Side-chain swaps in a minibinder against a DUF1460 domain-containing protein

The target was a DUF1460 domain-containing protein from Spirosomataceae, possibly a single domain of it, and the binder was an 82-residue minibinder.

Target sequence: MKKIYLLFILLPFCALAQDAQTIERILSQELPSDKGEKMITLASNFLGRPYIASTLEGNKEELKCRLDGFDCYTLVETTTALYLCKQKGYDSYEAFLDQMQLLRYRDGIIDGYTSRIHYFFEWAKRAEEKGYLQDVGSTIGVKNNKKINFMSTHRQYYSAFKTNNEVWEDIKYMEEDLAEFPFYYIPKDQYKAKKSQLKHGDIIAFTSNLGGLDVNHEGMVYIKNGEVHFLHASSEEKKVIISTETLETYMNRIPKHNGLMVLRMN

Starting binder sequence: MKGNFELELKRSFFEYDDDGELRIVFIFTLRYDGREYELIVYMIDEDDFDFDFEDFEELFDENKEVIKEAFKEFLKELLEEQ

Predicted structure:
């Protein structure tokens, strides 16, 4: 009986040690000098990992960092945190978790459901404010006048605030605050003319034609043989991949994608 | 055998696939015959939804219509009061 209790205690420690070992191994890698090559080299550590949706959802808001699988958002965020650690000369798992918290929570403060950034658009603008990256759409795209209010207008489908007026009002306030940021994108019908300005390792997100919603999907530009592809966690392929089709072909076959946000690491 | 099925919502949220199809995910605790199971429902609309129940396939196949009706009743209640 007592030996069984010791075994259970060791199982969680082994999982944490494995994650820490994985992160610290990745952070010890020698990286290319090119910023985009750094992003892709870091993200490539996760190729073949399973697609796992909704890993951030739970009963208690807390920092959750899974390495055994990703969705499109957590892949981009994890890669960005690793990039920032490398840029700052940090090589510990604890520093990686600190960077994840700074990216995922406004001012790095965990204070309930609404303190987590839920929209890629907000994530991007907050990261730009911190000097981590630039919104390339401000120079090669056009302004999108769309309101971002999808969560507050679909309240009944979000268990976190379906019956909680205080949280729902906080979500509404957050969404109204986003209107202070300009929303830049490359419209789908302008992509062909602009695609040569994308760089290997750029963060991308496919903008949505759904009312109130910012983006449908995220990834990173992967240029191979002179053609623009992208690295992403693919729910269709059920794992992290480099797309077999070009970005142009992919975006054109999906009617709900109406354009592209583009971010570039500093 | 159609025992007492109880659905208790644990979580719900939206999810995207690679085609940009927005789906609502409901995660339930399903209680039946003194045991708990996890039931996941992927819903595009009121008439287009699928269940995920890996460990209890035969039990759910025998009771699929009862479980489907329980979910439809849950959904009706969800949508009646904003």
């Amino acid at each position: 009986m007592k030996k069984i209790y010791l075994l259970f205690i060791l199982l969680p420690f082994c999982a944490l040690a494995q994650d820490a070992q994985t992160i610290e191994r990745i952070l010890s890698q020698e990286l290319p000098s090119d910023k985009g090559e750094k992003m892709i080299t870091l993200a490539s550590n996760f190729l073949g990992r399973p697609y796992i949706a909704s890993t951030l959802e739970g009963n208690k808001e807390e920092l959750k960092c899974r390495l055994d699988g990703f969705d499109c958002y957590t892949l981009v965020e994890t890669t960005t945190a690793l990039y920032l650690c490398k840029q700052k000369g940090y090589d510990s798992y604890e520093a990686f978790l600190d960077q994840m918290q700074l990216l995922r929570y406004r001012d790095g403060i965990i204070d309930g459901y609404t303190s987590r950034i839920h929209y890629f658009f907000e994530w991007a603008k907050r990261a730009e404010e911190k000097g981590y990256l630039q919104d390339v759409g401000s120079t090669i795209g056009v302004k999108n006048n769309k309101k971002i209010n999808f969560m507050s207008t679909h309240r009944q489908y979000y268990s976190a605030f379906k019956t909680n007026n205080e949280v729902w009002e906080d979500i509404k306030y957050m969404e109204e605050d986003l209107a202070e940021f300009p929303f830049y994108y490359i419209p789908k019908d302008q992509y062909k003319a602009k695609k040569s300005q994308l760089k290997h390792g750029d963060i991308i997100a496919f903008t949505s034609n759904l009312g109130g919603l910012d983006v449908n999907h995220e990834g990173m530009v992967y240029i191979k043989n002179g053609e623009v592809h992208f690295l992403h966690a693919s729910s269709e392929e059920k794992k992290v991949i480099i797309s077999t089709e070009t970005l142009e072909t992919y975006m054109n076959r999906i009617p709900k994608h109406n354009g592209l946000m583009v971010l570039r690491m500093n | 055998m159609k025992g007492n099925f109880e659905l208790e919502l644990k979580r719900s949220f939206f999810e995207y696939d690679d085609d940009g199809e927005l789906r609502i995910v409901f995660i339930f605790t399903l209680r039946y015959d003194g045991r708990e199971y996890e039931l996941i429902v992927y819903m595009i609309d009121e008439d287009d939804f699928d269940f995920d129940f890996e460990d209890f396939e035969e039990l759910f196949d025998e009771n699929k219509e009862v479980i489907k009706e329980a979910f439809k009743e849950f959904l009706k209640e969800l949508l009646e009061e904003q």

The site on the target was made mostly of loops, including those carrying S54, S159, L213, S235 and K256. Helices contributed F150, H154, Q156, Y157 and Y250, and strands contributed N216, H217, H232 and S234. All structures and binding effects here were computed, not measured, and may be mistaken. Each trial applied its swaps to the best binder so far, called the template, which at first was the starting design.

Trial 1 combined Y16F in the binder's first strand, F26I in its second strand and L79Y in its helix. Predicted binding was reduced. Neither the starting design nor the variant could be placed reliably on the target, so there were no contacts to explain the difference. The swaps were discarded.

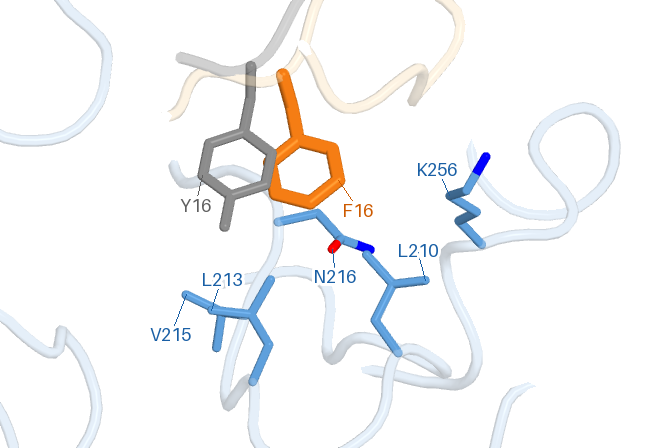
The Y16F swap near target L213, V215 and N216, with the old side chain in gray, the new one in orange and target residues in blue. These views use one predicted model apiece and draw its polar contacts as dashes; some don't hold up in repeat predictions, and the text doesn't count them.

Trial 2 made the swap F13H in the first strand, and the modelled interaction became much stronger. The binder now had a well-defined position on the target. H13 hydrogen-bonded to target S54, lay against target S54 and E57, and formed a main-chain hydrogen bond with target Y157. Histidine keeps a flat ring but adds nitrogens that can form hydrogen bonds, which probably suited this polar loop better than phenylalanine did. This variant became the template.

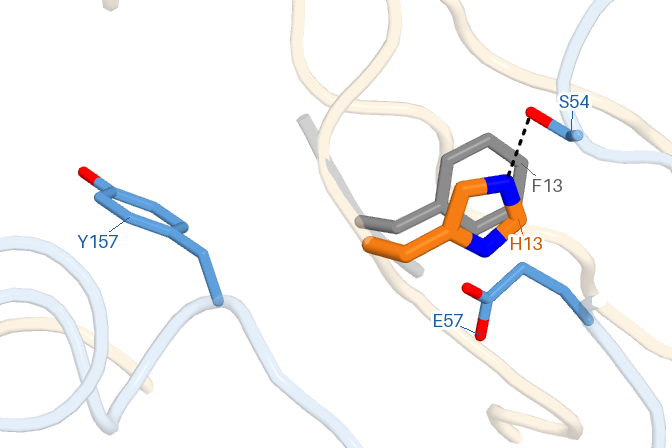
The F13H swap with target S54, E57 and Y157.

Trial 3 brought together K10Q and E15V in the first strand and F56Y in a loop. Predicted binding improved. Position 10 only grazed target N59 and S159 before and after, and position 56 made no lasting contact. E15 had rested on target A53 and hydrogen-bonded to target S54, whereas V15 merely brushed them. Further along, binder D17 exchanged a main-chain hydrogen bond to target S235 for a side-chain one, and binder D18 gained contact with target H217 while losing contacts with target E236 and K238. This rearrangement may have contributed, but no single swap could be credited. All three were carried forward.

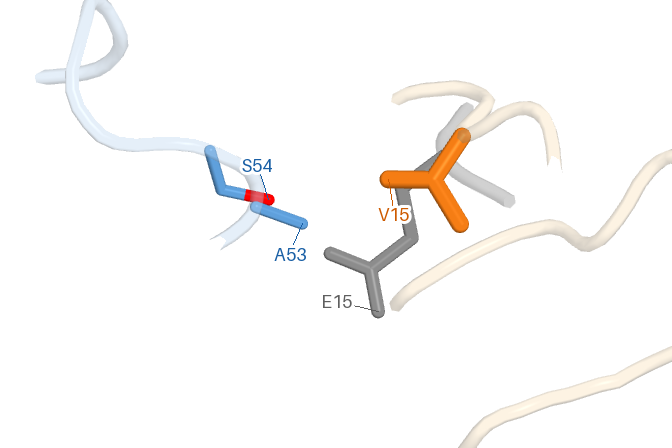
The E15V swap with target A53 and S54.

Trial 4 introduced Q10N and F14H in the first strand and L78V in the helix, leaving predicted binding about the same. N10 stayed at the fringe of the interface. F14 had nestled among target F150, H154, Y157 and Y158, while H14 lay against target M151 and Y158 and hydrogen-bonded to the latter. The shorter V78 kept leucine's contact with target Q156 but no longer reached target Y157 or K162. The new hydrogen bond may have offset the lost packing. The template was retained.

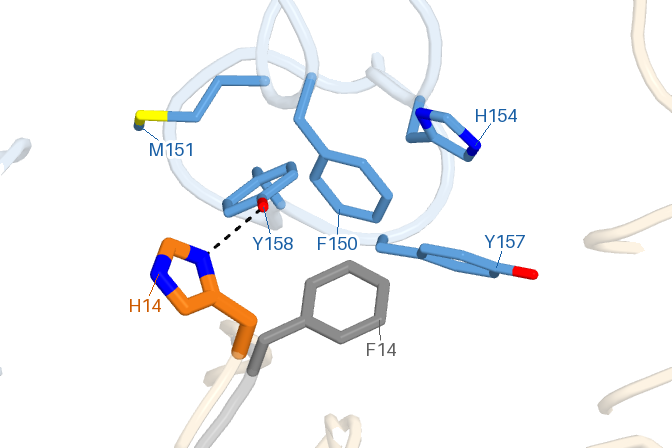
The F14H swap with target F150, M151, H154, Y157 and Y158.

In trial 5, F14I alone left the modelled interaction essentially unchanged. Isoleucine touched the same target residues as phenylalanine, F150, H154, Y157 and Y158, although binder D18 lost a main-chain hydrogen bond to target S235. This aromatic patch apparently accepted a bulky nonpolar side chain without requiring a ring. The swap was not adopted.

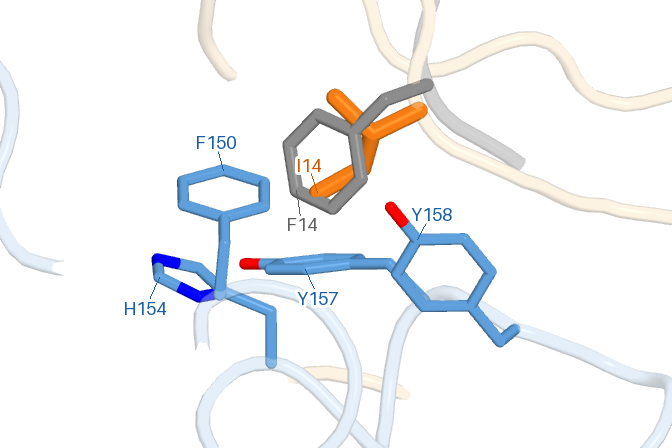
The F14I swap with target F150, H154, Y157 and Y158.

Trial 6 tested S12T in the first strand, which was predicted to destabilize the complex severely. In the template, the S12 hydroxyl hydrogen-bonded to the backbone of target Y157 and S159, and its own main chain also bonded to target S159. With threonine, no reliable binding position was found. Threonine keeps the hydroxyl, but its added methyl group may have crowded the target backbone or turned the hydroxyl away. S12 was kept.

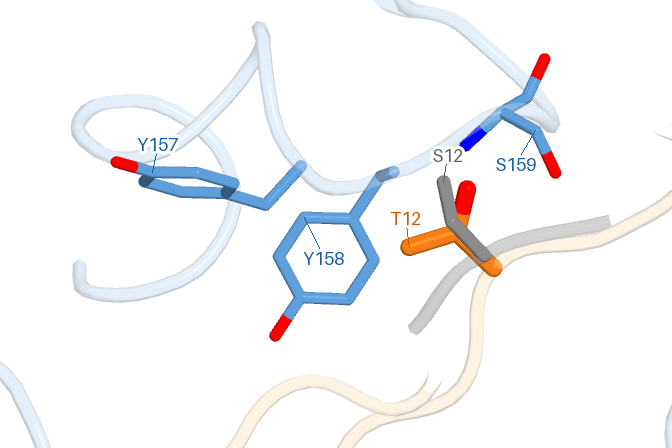
The S12T swap, laid onto the template's pose, with target Y157, Y158 and S159.

Trial 7 made the swap D18I in the loop after the first strand. Predicted binding fell sharply, and the variant had no dependable placement. D18 had lain against target H217, H232 and S234, with side-chain hydrogen bonds to target S234 and S235 and to the backbone of target S235 and E236. Isoleucine cannot form these bonds. Their loss probably outweighed any relief from removing a negative charge near target E236. The template stayed as it was.

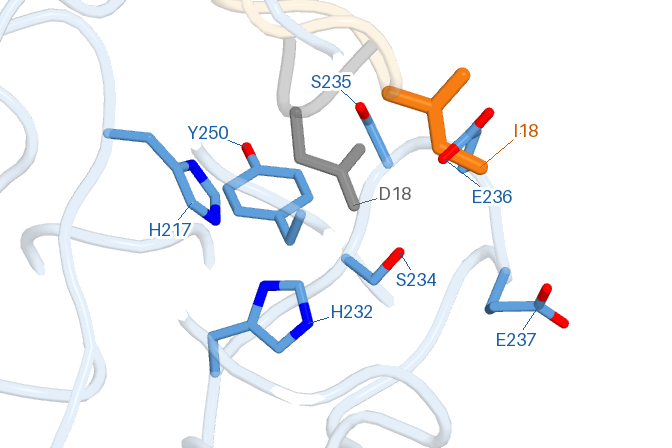
The D18I swap, laid onto the template's pose, with target H217, H232, S234, S235 and E236.

The swap in trial 8, L79I in the helix, was expected to hurt binding greatly. L79 had rested against target Y157, and the variant could not be positioned with confidence. Isoleucine branches closer to the backbone and suits helices less well, so it may have disturbed local packing, though the contact alone did not explain so large an effect. Leucine remained.

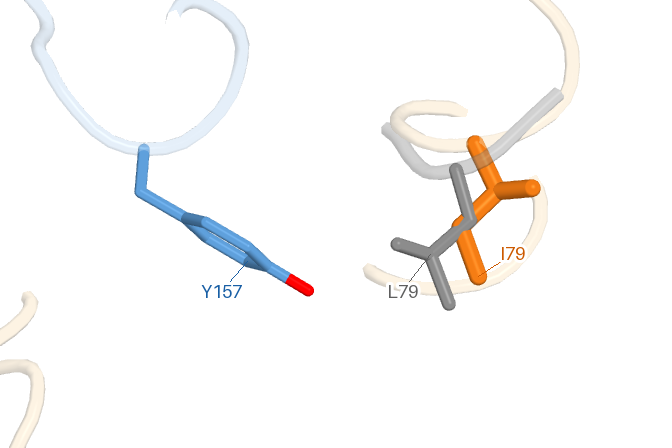
The L79I swap, laid onto the template's pose, with target Y157.

Trial 9 applied Q10L in the first strand, and the modelled interaction became far weaker, with no well-defined complex. Q10 had only skimmed target N59 and S159, so the contacts offered little explanation. Lysine, glutamine and asparagine had all been compatible with a defined complex, suggesting a preference for a polar side chain here. The swap was dropped.

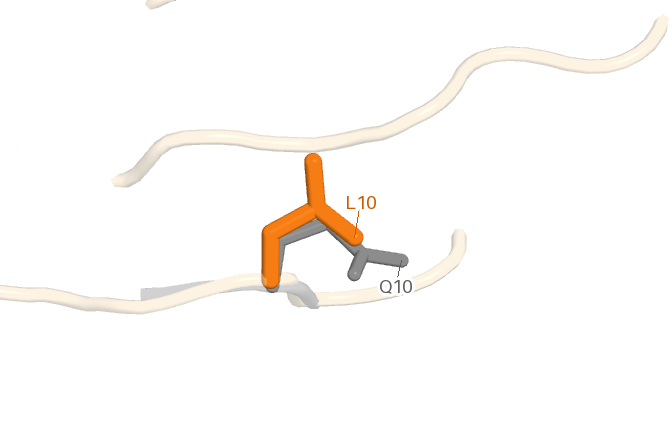
The Q10L swap, laid onto the template's pose, with no target residue close enough to be drawn.

In trial 10, G20S at the start of the second strand was predicted to destabilize the complex strongly. G20 had made only glancing contact with target I254 and K256, and the serine variant found no reliable position. Glycine permits backbone angles that other residues disfavor, and may have been needed to shape the turn carrying binder D18. The template kept its glycine.

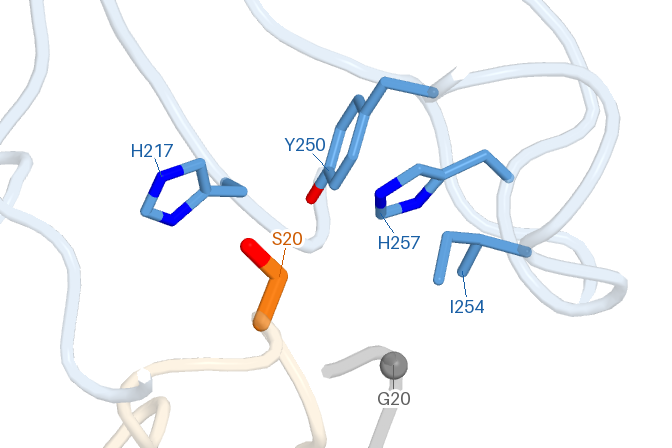
The G20S swap, laid onto the template's pose, with target H217, Y250, I254 and H257.

Trial 11 combined S12A and Y16I in the first strand with D18E in the following loop. Predicted binding was reduced. A12 preserved the main-chain hydrogen bonds to target S159 but lacked serine's hydroxyl bonds. I16 lay against target L213 and N216, as tyrosine had. The longer E18 hydrogen-bonded to target H217, S234 and Y250, lost the side-chain bond to target S235, and remained near the like-charged target E236. Binder D17 also lost packing with target S235, and binder Q82 lost a hydrogen bond to target Q156. This trial could not apportion the decline among the swaps, and the variant was set aside.

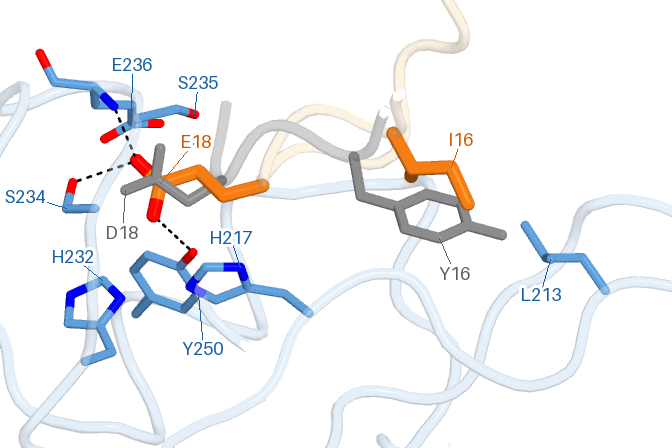
The D18E and Y16I swaps with target L213, H217, S234, S235, E236 and Y250.

Trial 12 joined F14E in the first strand with L79R and E81H in the helix. Together they were expected to hurt binding severely, and no trustworthy placement emerged. F14 had occupied the target's aromatic patch, L79 had touched target Y157, and E81 had only just reached target K162. Putting charges at the two nonpolar positions was a plausible cause, but the effects could not be separated. None of the swaps was kept.

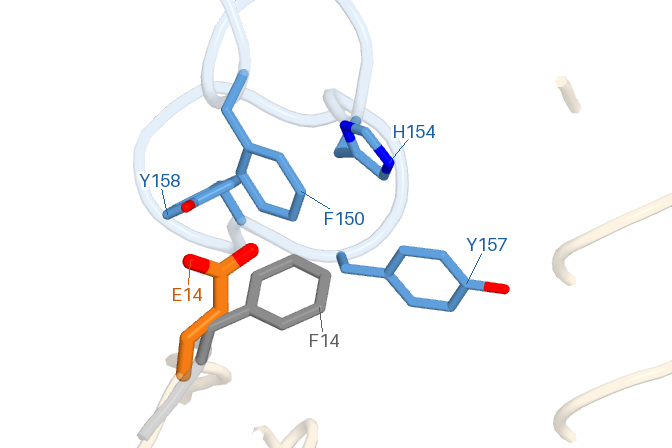
The F14E swap, laid onto the template's pose, with target F150, H154, Y157 and Y158.

Trial 13 tested Y16I alone, and the modelled interaction got stronger. Isoleucine touched target L213 and N216 just as tyrosine had. Nearby, binder D18 gained a main-chain hydrogen bond to target H257 and binder D19 came to rest on target I254, while D17 lost its hydrogen bond to target S235 and D18 its contact with target H232. The smaller, strand-favoring side chain may have let the adjacent loop settle better. The result also suggested that the decline in trial 11 came from S12A, D18E or both. This variant became the template.

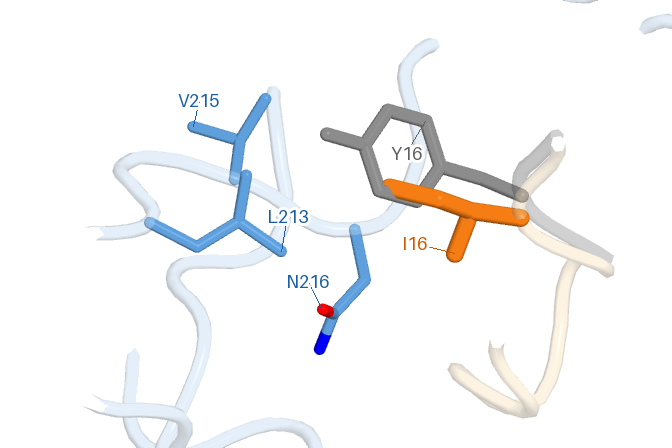
The Y16I swap with target L213, V215 and N216.

Trial 14 combined S12A in the first strand, F53G in a loop and E57M in the helix. Predicted binding dropped steeply, and the complex was no longer well defined. Neither F53 nor E57 had made persistent contact with the target, so any effect of theirs was probably indirect, whereas S12A removed the hydroxyl that bonded to the backbone of target Y157 and S159. The template was retained.

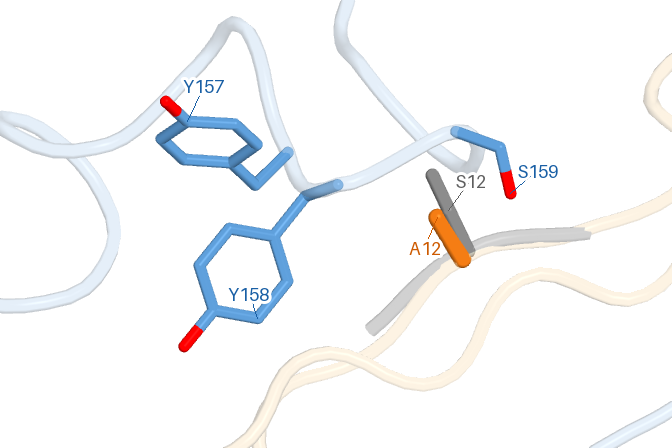
The S12A swap, laid onto the template's pose, with target Y157, Y158 and S159.

In trial 15, S12A by itself was predicted to destabilize the complex greatly. The variant again lacked a reliable position, so this swap was sufficient to account for the previous result. Alanine had been less damaging in trial 11, alongside D18E, so its cost apparently depended on context. Taken with S12T, the result suggested that both the hydroxyl and the small size of serine mattered. S12 stayed.

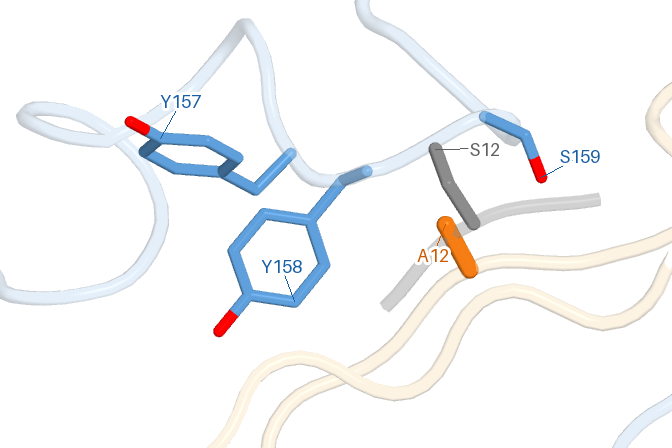
The S12A swap with target Y157, Y158 and S159.

The best design overall was that of trial 13, carrying K10Q, F13H, E15V, Y16I and F56Y. Its predicted binding was far better than that of the starting design, and its interface was modelled with confidence.

Final binder sequence: MKGNFELELQRSHFVIDDDGELRIVFIFTLRYDGREYELIVYMIDEDDFDFDFEDYEELFDENKEVIKEAFKEFLKELLEEQ

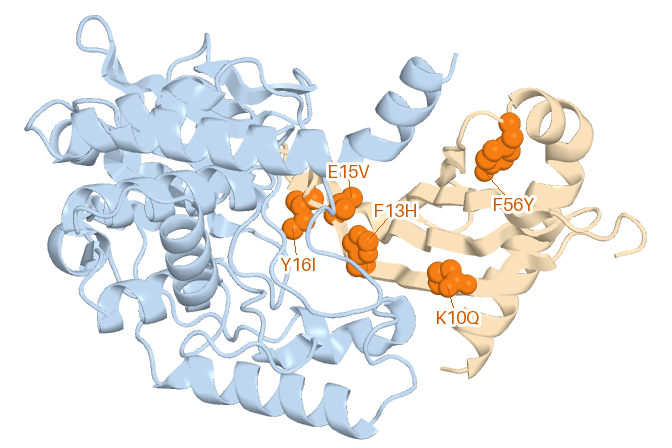
The whole final complex, with the target in pale blue, the binder in pale orange and the side chains that differ from the start as orange spheres.

The predictions favored an interface carried by the binder's first strand and the loop after it. They called for serine at position 12 against the backbone of target Y157 and S159, histidine at 13 beside target S54, and aspartate at 18 by target S234 and S235. Position 14 suited phenylalanine or isoleucine in the target's aromatic patch, and position 16 did better with isoleucine than tyrosine against target L213. In the final model, further support came from binder L22 on target F150 and L210, binder I24, F26 and L78 on target Y157, and salt bridges from binder E21 to target K256 and binder E81 to target K162, although none of these was tested alone. The predictions also favored a polar residue at 10, glycine at 20 and leucine at 79. They argued against threonine or alanine at 12, isoleucine at 18 or 79, leucine at 10 and serine at 20, and, less certainly, against charges at 14 and 79.